Biochemist: What surface of the target does this binder cover? The target is the thiamine biosynthesis protein ThiS from Chloroflexota, and the binder is a 90-residue minibinder.

Target: MPITIIVNGEEKSLNSSCTVSDFLTGLGLGDRKAIAVALNGTVVPRDQYDCTSIGNEDTLEIVRAIGGGF

Starting binder: DIFRFLSDKFILEIDVQPGRVILYVILKDGKPIKSYDEVMKLIVEGVMLFKKGVKEDPKLRELLSNYDINNLEVRWDVEGNTLIVFIELQ

Structure prediction before any mutation:
Amino acid sequence: MPITIIVNGEEKSLNSSCTVSDFLTGLGLGDRKAIAVALNGTVVPRDQYDCTSIGNEDTLEIVRAIGGGF
Amino acid sequence: DIFRFLSDKFILEIDVQPGRVILYVILKDGKPIKSYDEVMKLIVEGVMLFKKGVKEDPKLRELLSNYDINNLEVRWDVEGNTLIVFIELQ
Repeated sequence: MPITIIVNGEEKSLNSSCTVSDFLTGLGLGDRKAIAVALNGTVVPRDQYDCTSIGNEDTLEIVRAIGGGF
Repeated sequence: DIFRFLSDKFILEIDVQPGRVILYVILKDGKPIKSYDEVMKLIVEGVMLFKKGVKEDPKLRELLSNYDINNLEVRWDVEGNTLIVFIELQ
């Protein structure tokens, strides 16, 4: 079933629900790196990307932290 | 220009400069920020409150009206209880 989600404030259509891990891989971000993700206002820890599903009308916030003090 | 917003756990101060924004995510309990996982959590929480502030404050919205603030790449540093997030505007 196709779904519609919001990613960083922009509407996006997907062919079906998927995990956060699968979604990031589809954006070319699967290898990364320093990324911070929230689903529907709640931070998704990196070790939960594979078990966290994205469904219809969900909202994602994704921030790339490309350099930092540690 | 400096703007301030509050959450339960931190104060967000937003310093809007020409072509860039600096976020200060200041933990209310005063405890030092020591782990990478905590930094990543605070980055996304700080960015979410920043975007909410842009929607809610007309002066902040006008200052940032010519920039894309949706898809952010950031650098960061930590000083004690404060996460400092550097955003170059596109």

Structural biologist: It covers a sheet face formed by the target's A36, A38, V43, E61 and V63, plus the tail from R64 to F70. The binder's first helix lies across the face, and its fourth strand pairs with the tail. All structures and effects here are computed, from comparisons of predicted interfaces, and none is measured.

Biochemist: The reference is the best design so far, initially the starting one. In its helix, E45 rests against the target's V43. What does E45Y do?

Structural biologist: The predicted effect is neutral. Tyrosine also meets V43, while the binder's M48 loses contact with the target's A38. The ring seems to add nothing useful.

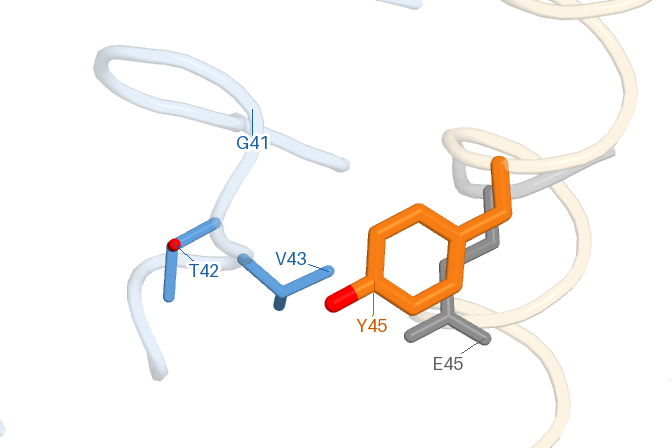
E45Y beside the target's G41, T42 and V43, with the old side chain gray, the new one orange and target residues blue. The close-ups each come from a single predicted structure, whose polar contacts are dashed; the text follows the consensus of the predictions, so the two can differ.

Biochemist: Further along the helix, V47 touches the target's V63. What about V47A?

Structural biologist: Predicted affinity holds steady. Alanine only grazes V63, but the binder's I43 and V74 also cover that residue, which may make the loss tolerable.

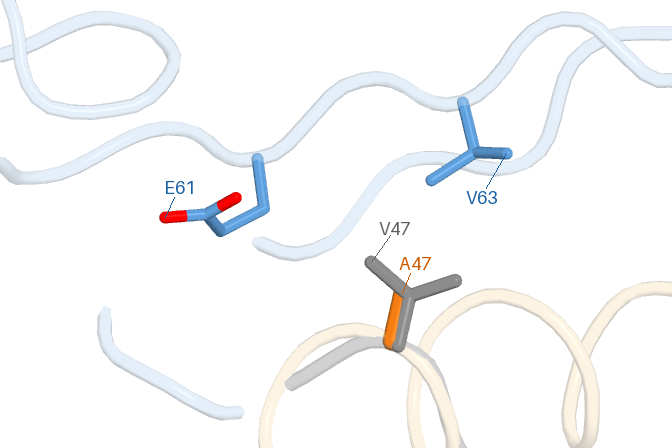
V47A with the target's E61 and V63.

Biochemist: The helix residue K51 lies against the target's E61 and forms a salt bridge with it. And K51R?

Structural biologist: The modelled interface deteriorates. Arginine keeps the bridge and reaches the target's N8, whose hydrogen bond shifts from the binder's N71 to the backbone of N70. The binder's M48 loses A38, though M40 and W76 gain contacts. The charge is unchanged, so the bulkier tip probably unsettles its neighbours.

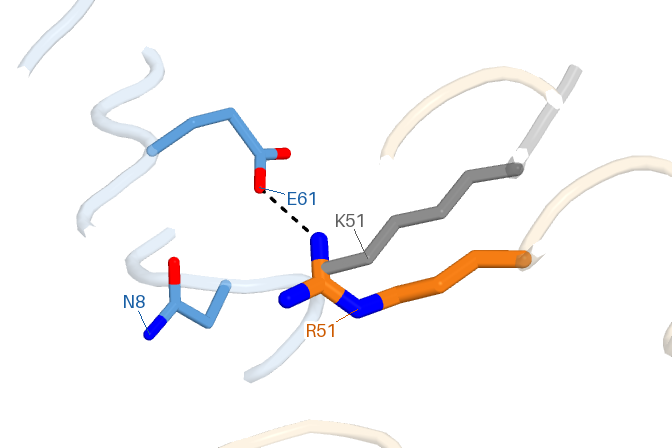
K51R with the target's N8 and E61.

Biochemist: On the binder's strand, R75 touches the target's G67. What happens with R75E?

Structural biologist: The predicted effect is negligible. Glutamate touches G67 too, and glycine has no charge to favor either residue.

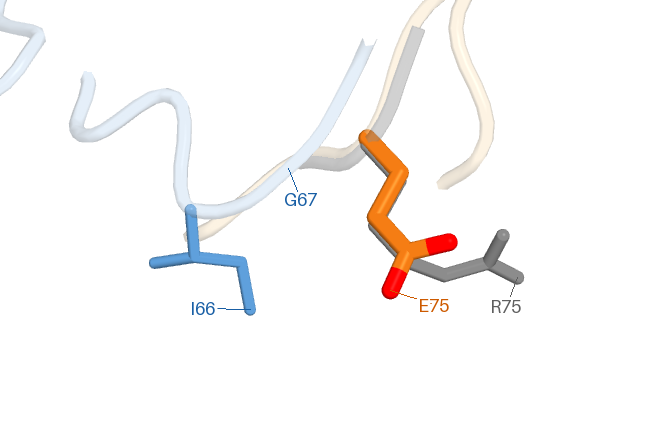
R75E near the target's I66 and G67.

Biochemist: Y36, early in the helix, only brushes the target's A34 and F70. How does Y36F fare?

Structural biologist: It is predicted to boost binding, and this variant becomes the reference. Phenylalanine settles against the target's K33 and A34. Losing the hydroxyl plausibly lets the ring approach these nonpolar carbons without burying a polar group.

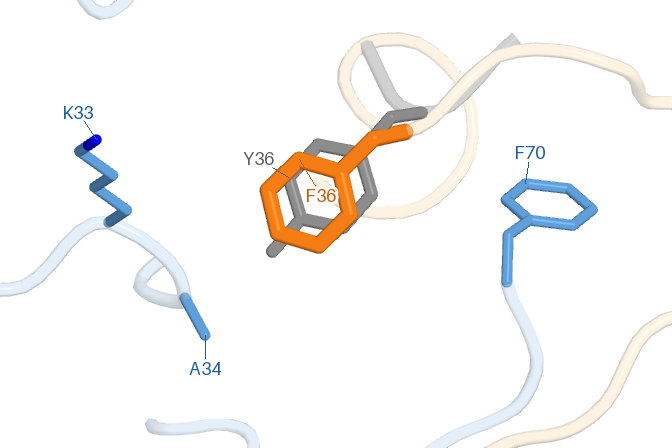
Y36F with the target's K33, A34 and F70.

Biochemist: V44, in the middle of the helix, contacts the target's A36, V37, A38, V43 and E61. What does V44I bring?

Structural biologist: Predicted affinity increases, so the swap joins Y36F in the reference. Isoleucine keeps those contacts and also reaches the target's V63. The small alanines apparently leave a hollow that the extra carbon fills. The binder's K51 now lies less closely against E61 but retains its salt bridge.

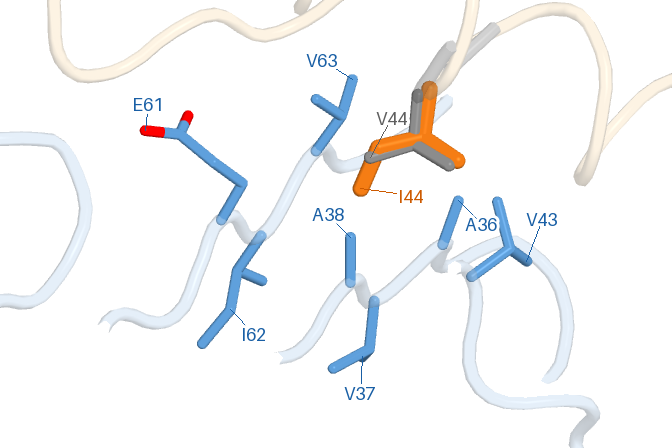
V44I among the target's A36, V37, A38, V43, E61 and V63.

Biochemist: The binder's K34, in a loop, skims the target's F70. What about K34R?

Structural biologist: The modelled interface is essentially unchanged. Arginine is just as marginal to F70, which suggests a position too peripheral to tell them apart.

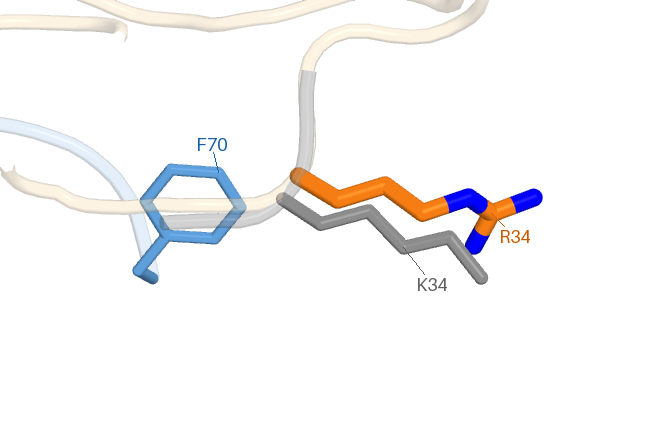
K34R near the target's F70.

Biochemist: D77, on the binder's strand, has only a faint contact with the target's G69. What follows from D77R?

Structural biologist: The predicted effect is positive, and the reference now carries Y36F/V44I/D77R. Arginine itself hardly meets G69, but the binder's V78 gains a backbone hydrogen bond to it. Arginine generally suits strands better than aspartate, so it may steady the pairing, though its own contacts don't explain the gain.

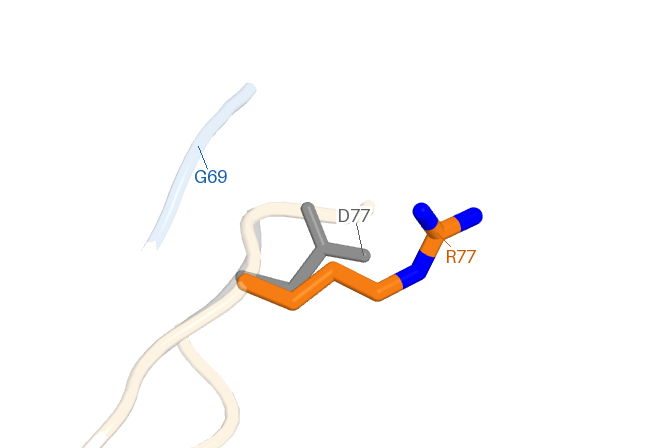
D77R beside the target's G69.

Biochemist: Next door, W76 makes backbone hydrogen bonds with the target's G67 and G69 and lies over G68, G69 and F70. What does W76H do?

Structural biologist: Predicted affinity decreases. Histidine merely grazes the target's A65 and G68, and those hydrogen bonds disappear. The binder's V39 also loses F70, R75 loses G67, and V78 loses its bond to G69. Glycines leave a flat, flexible stretch of backbone, which the broad tryptophan ring probably holds in place better than a smaller, more polar one.

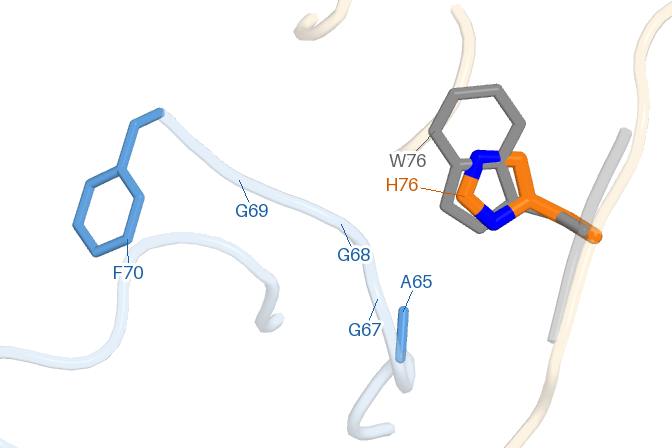
W76H with the target's A65 and G67 through F70.

Biochemist: S35, in the loop before the helix, just brushes the target's F70. And S35V?

Structural biologist: The predicted effect is neutral. Valine engages F70 no more than serine does, so its nonpolar surface seems to go unused.

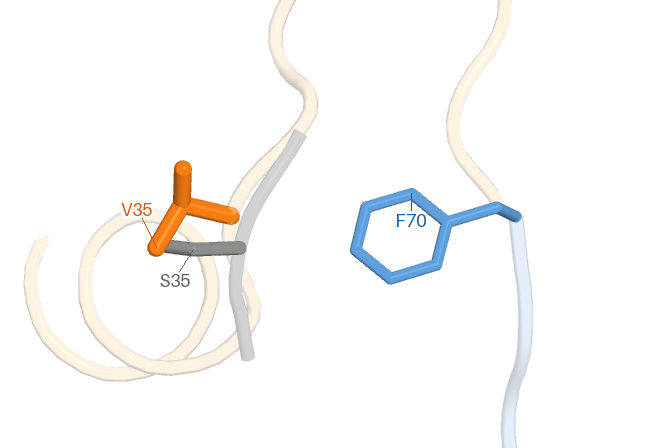
S35V near the target's F70.

Biochemist: In the reference helix, M40 contacts the target's A34, I35, A36 and A65. How does M40F compare?

Structural biologist: Predicted affinity stays about level. Phenylalanine keeps the alanines but loses I35, while the binder's F36 trades the target's A34 for F70. It looks like an even exchange on a patch that accepts either hydrophobic shape.

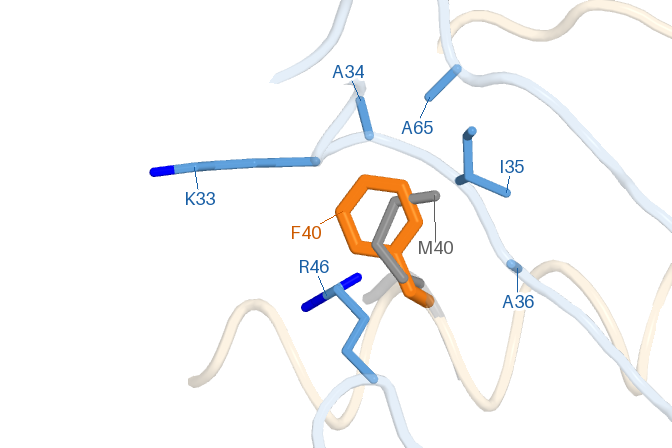
M40F with the target's A34, I35, A36 and A65.

Biochemist: Back to the binder's E45, against the target's V43. What about E45S?

Structural biologist: The modelled interface neither improves nor deteriorates. Serine almost loses touch with V43. Since glutamate, tyrosine and serine fare alike, this contact probably contributes little.

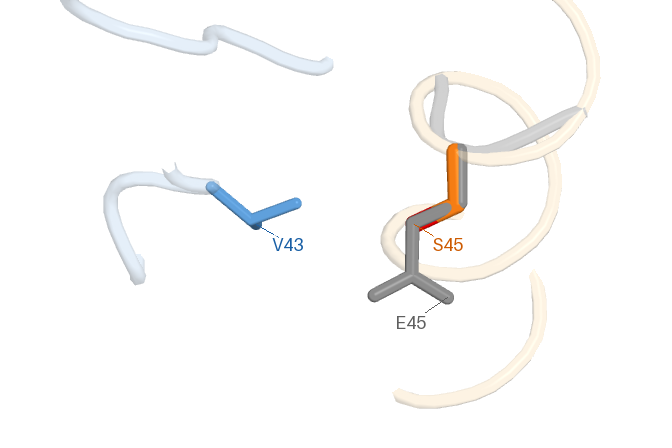
E45S beside the target's V43.

Biochemist: M48, on the helix, spans the target's A38, G41 and E61. What happens with M48E?

Structural biologist: That is predicted to diminish binding. Glutamate retains only E61, and the binder's M40 loses the target's I35 and A36. The likely cost is replacing nonpolar cover with a negative charge beside another negative charge.

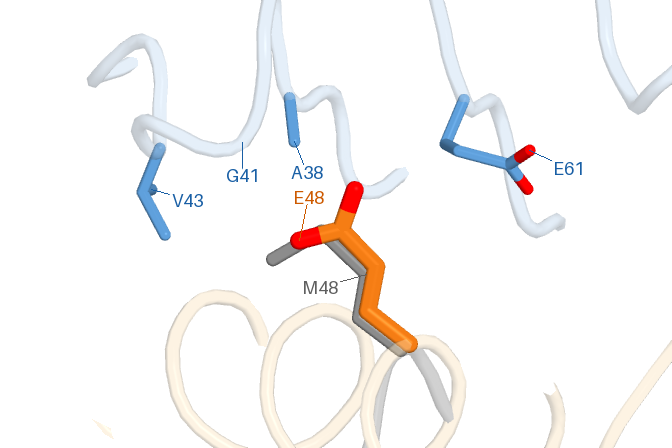
M48E with the target's A38, G41, V43 and E61.

Biochemist: The strand residue V74 touches the target's V63 and A65, with backbone hydrogen bonds to R64 and I66. What does V74T do?

Structural biologist: Predicted affinity is about the same. Threonine gives up the nonpolar contacts but keeps the backbone pairing and adds a hydrogen bond to the backbone of R64. That may compensate, and its branched shape still suits a strand.

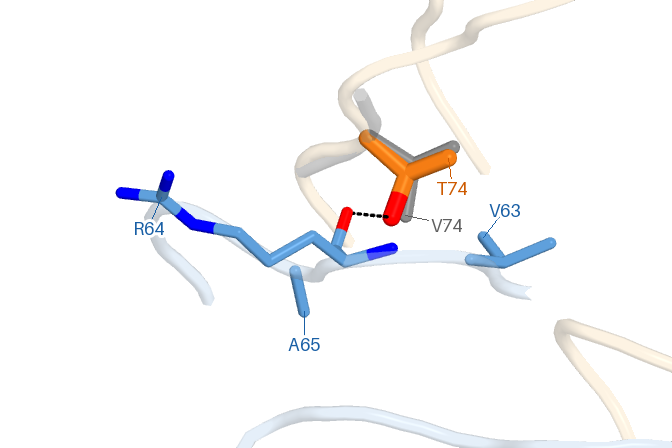
V74T with the target's V63, R64 and A65.

Biochemist: In the current reference, R75 lies against the target's I66 and G67 and hydrogen bonds to the I66 backbone. How does R75E fare in this setting?

Structural biologist: The predicted effect is again neutral. Glutamate keeps only G67, and the bond between the binder's V78 and the target's G69 goes too. That cautions against crediting this bond alone for the gain from D77R.

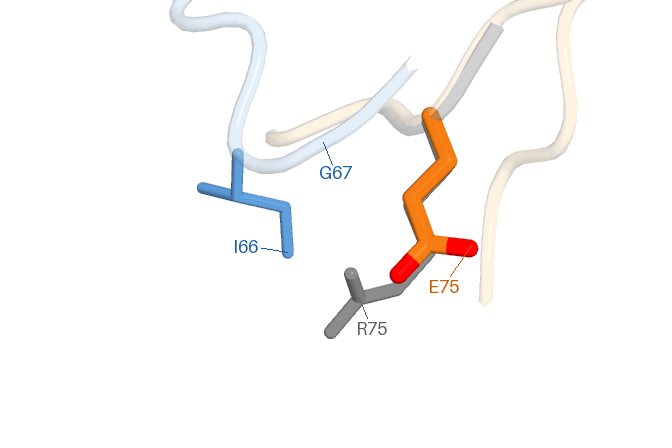
R75E with the target's I66 and G67.

Biochemist: Returning to the binder's M48, over the target's A38, G41 and E61, what about M48L?

Structural biologist: The modelled interface holds its ground. Leucine keeps G41 and E61 while losing A38. Set beside M48E, this suggests that an uncharged, hydrophobic side chain matters more than reaching A38.

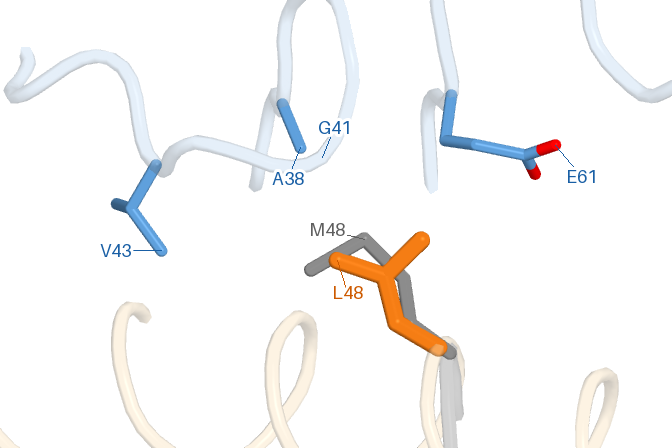
M48L with the target's A38, G41, V43 and E61.

Biochemist: E73, on the binder's strand, forms a salt bridge with the target's R64 and touches I66. What comes of E73K?

Structural biologist: Predicted affinity hardly moves. Lysine keeps the I66 contact but puts a positive charge near R64. Perhaps water screens the charges and the long side chains can bend apart, but the contacts alone don't explain the tolerance.

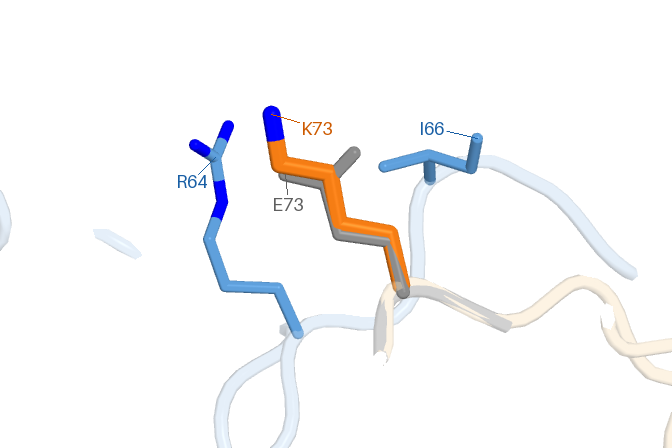
E73K with the target's R64 and I66.

Biochemist: And R75K, where the binder's arginine touches the target's I66 and G67 and bonds to the I66 backbone?

Structural biologist: The predicted effect is negligible. Lysine keeps both contacts without the hydrogen bond. As with glutamate, that bond appears dispensable.

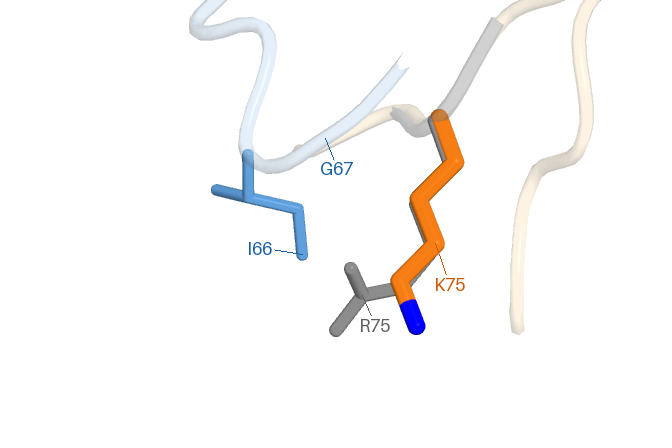
R75K with the target's I66 and G67.

Biochemist: What about E73D, shortening the binder residue that bridges to the target's R64 and touches I66?

Structural biologist: Predicted affinity is essentially unchanged. Aspartate keeps the salt bridge and lies against both R64 and I66. Given the lysine variant, neither length nor charge seems decisive here.

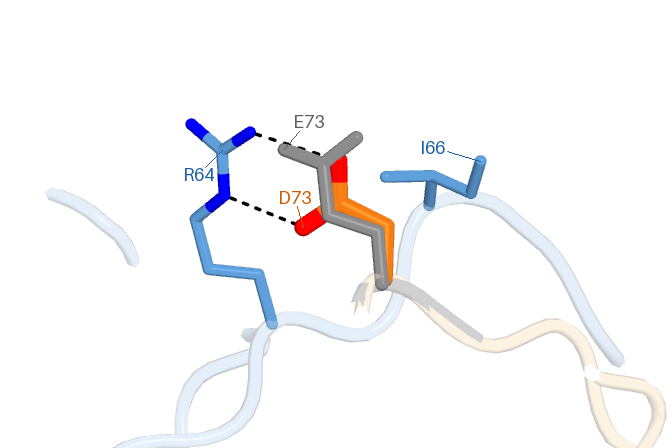
E73D with the target's R64 and I66.

Biochemist: Which design comes out best overall?

Structural biologist: The one carrying Y36F/V44I/D77R. Its modelled interface improves greatly on the start and is predicted with confidence, though real binding remains unknown.

Final binder: DIFRFLSDKFILEIDVQPGRVILYVILKDGKPIKSFDEVMKLIIEGVMLFKKGVKEDPKLRELLSNYDINNLEVRWRVEGNTLIVFIELQ

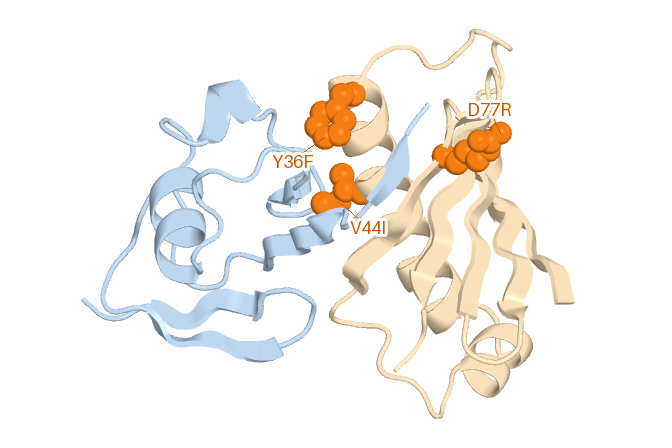
The whole final complex, with the target pale blue, the binder pale orange and the side chains that differ from the start as orange spheres.

Biochemist: So what does this target want from a binder?

Structural biologist: On the helix, the predictions favor hydrophobic side chains fitted to the sheet face. That means phenylalanine at binder position 36 against the target's K33 and A34, isoleucine at 44 reaching from A36 and A38 to V63, methionine or phenylalanine at 40, and methionine or leucine at 48. Lysine at 51 supplies the preferred partner for the target's E61.

Along the tail, they favor a strand paired with the target's backbone from R64 to G69, with valine or threonine at binder position 74, tryptophan at 76 covering the glycines and F70, and arginine over aspartate at 77. Binder positions 34, 35, 45, 47, 73 and 75 tolerate the swaps tried. The predictions argue against glutamate at 48 beside the target's E61, arginine at 51, and histidine in place of the broad ring at 76.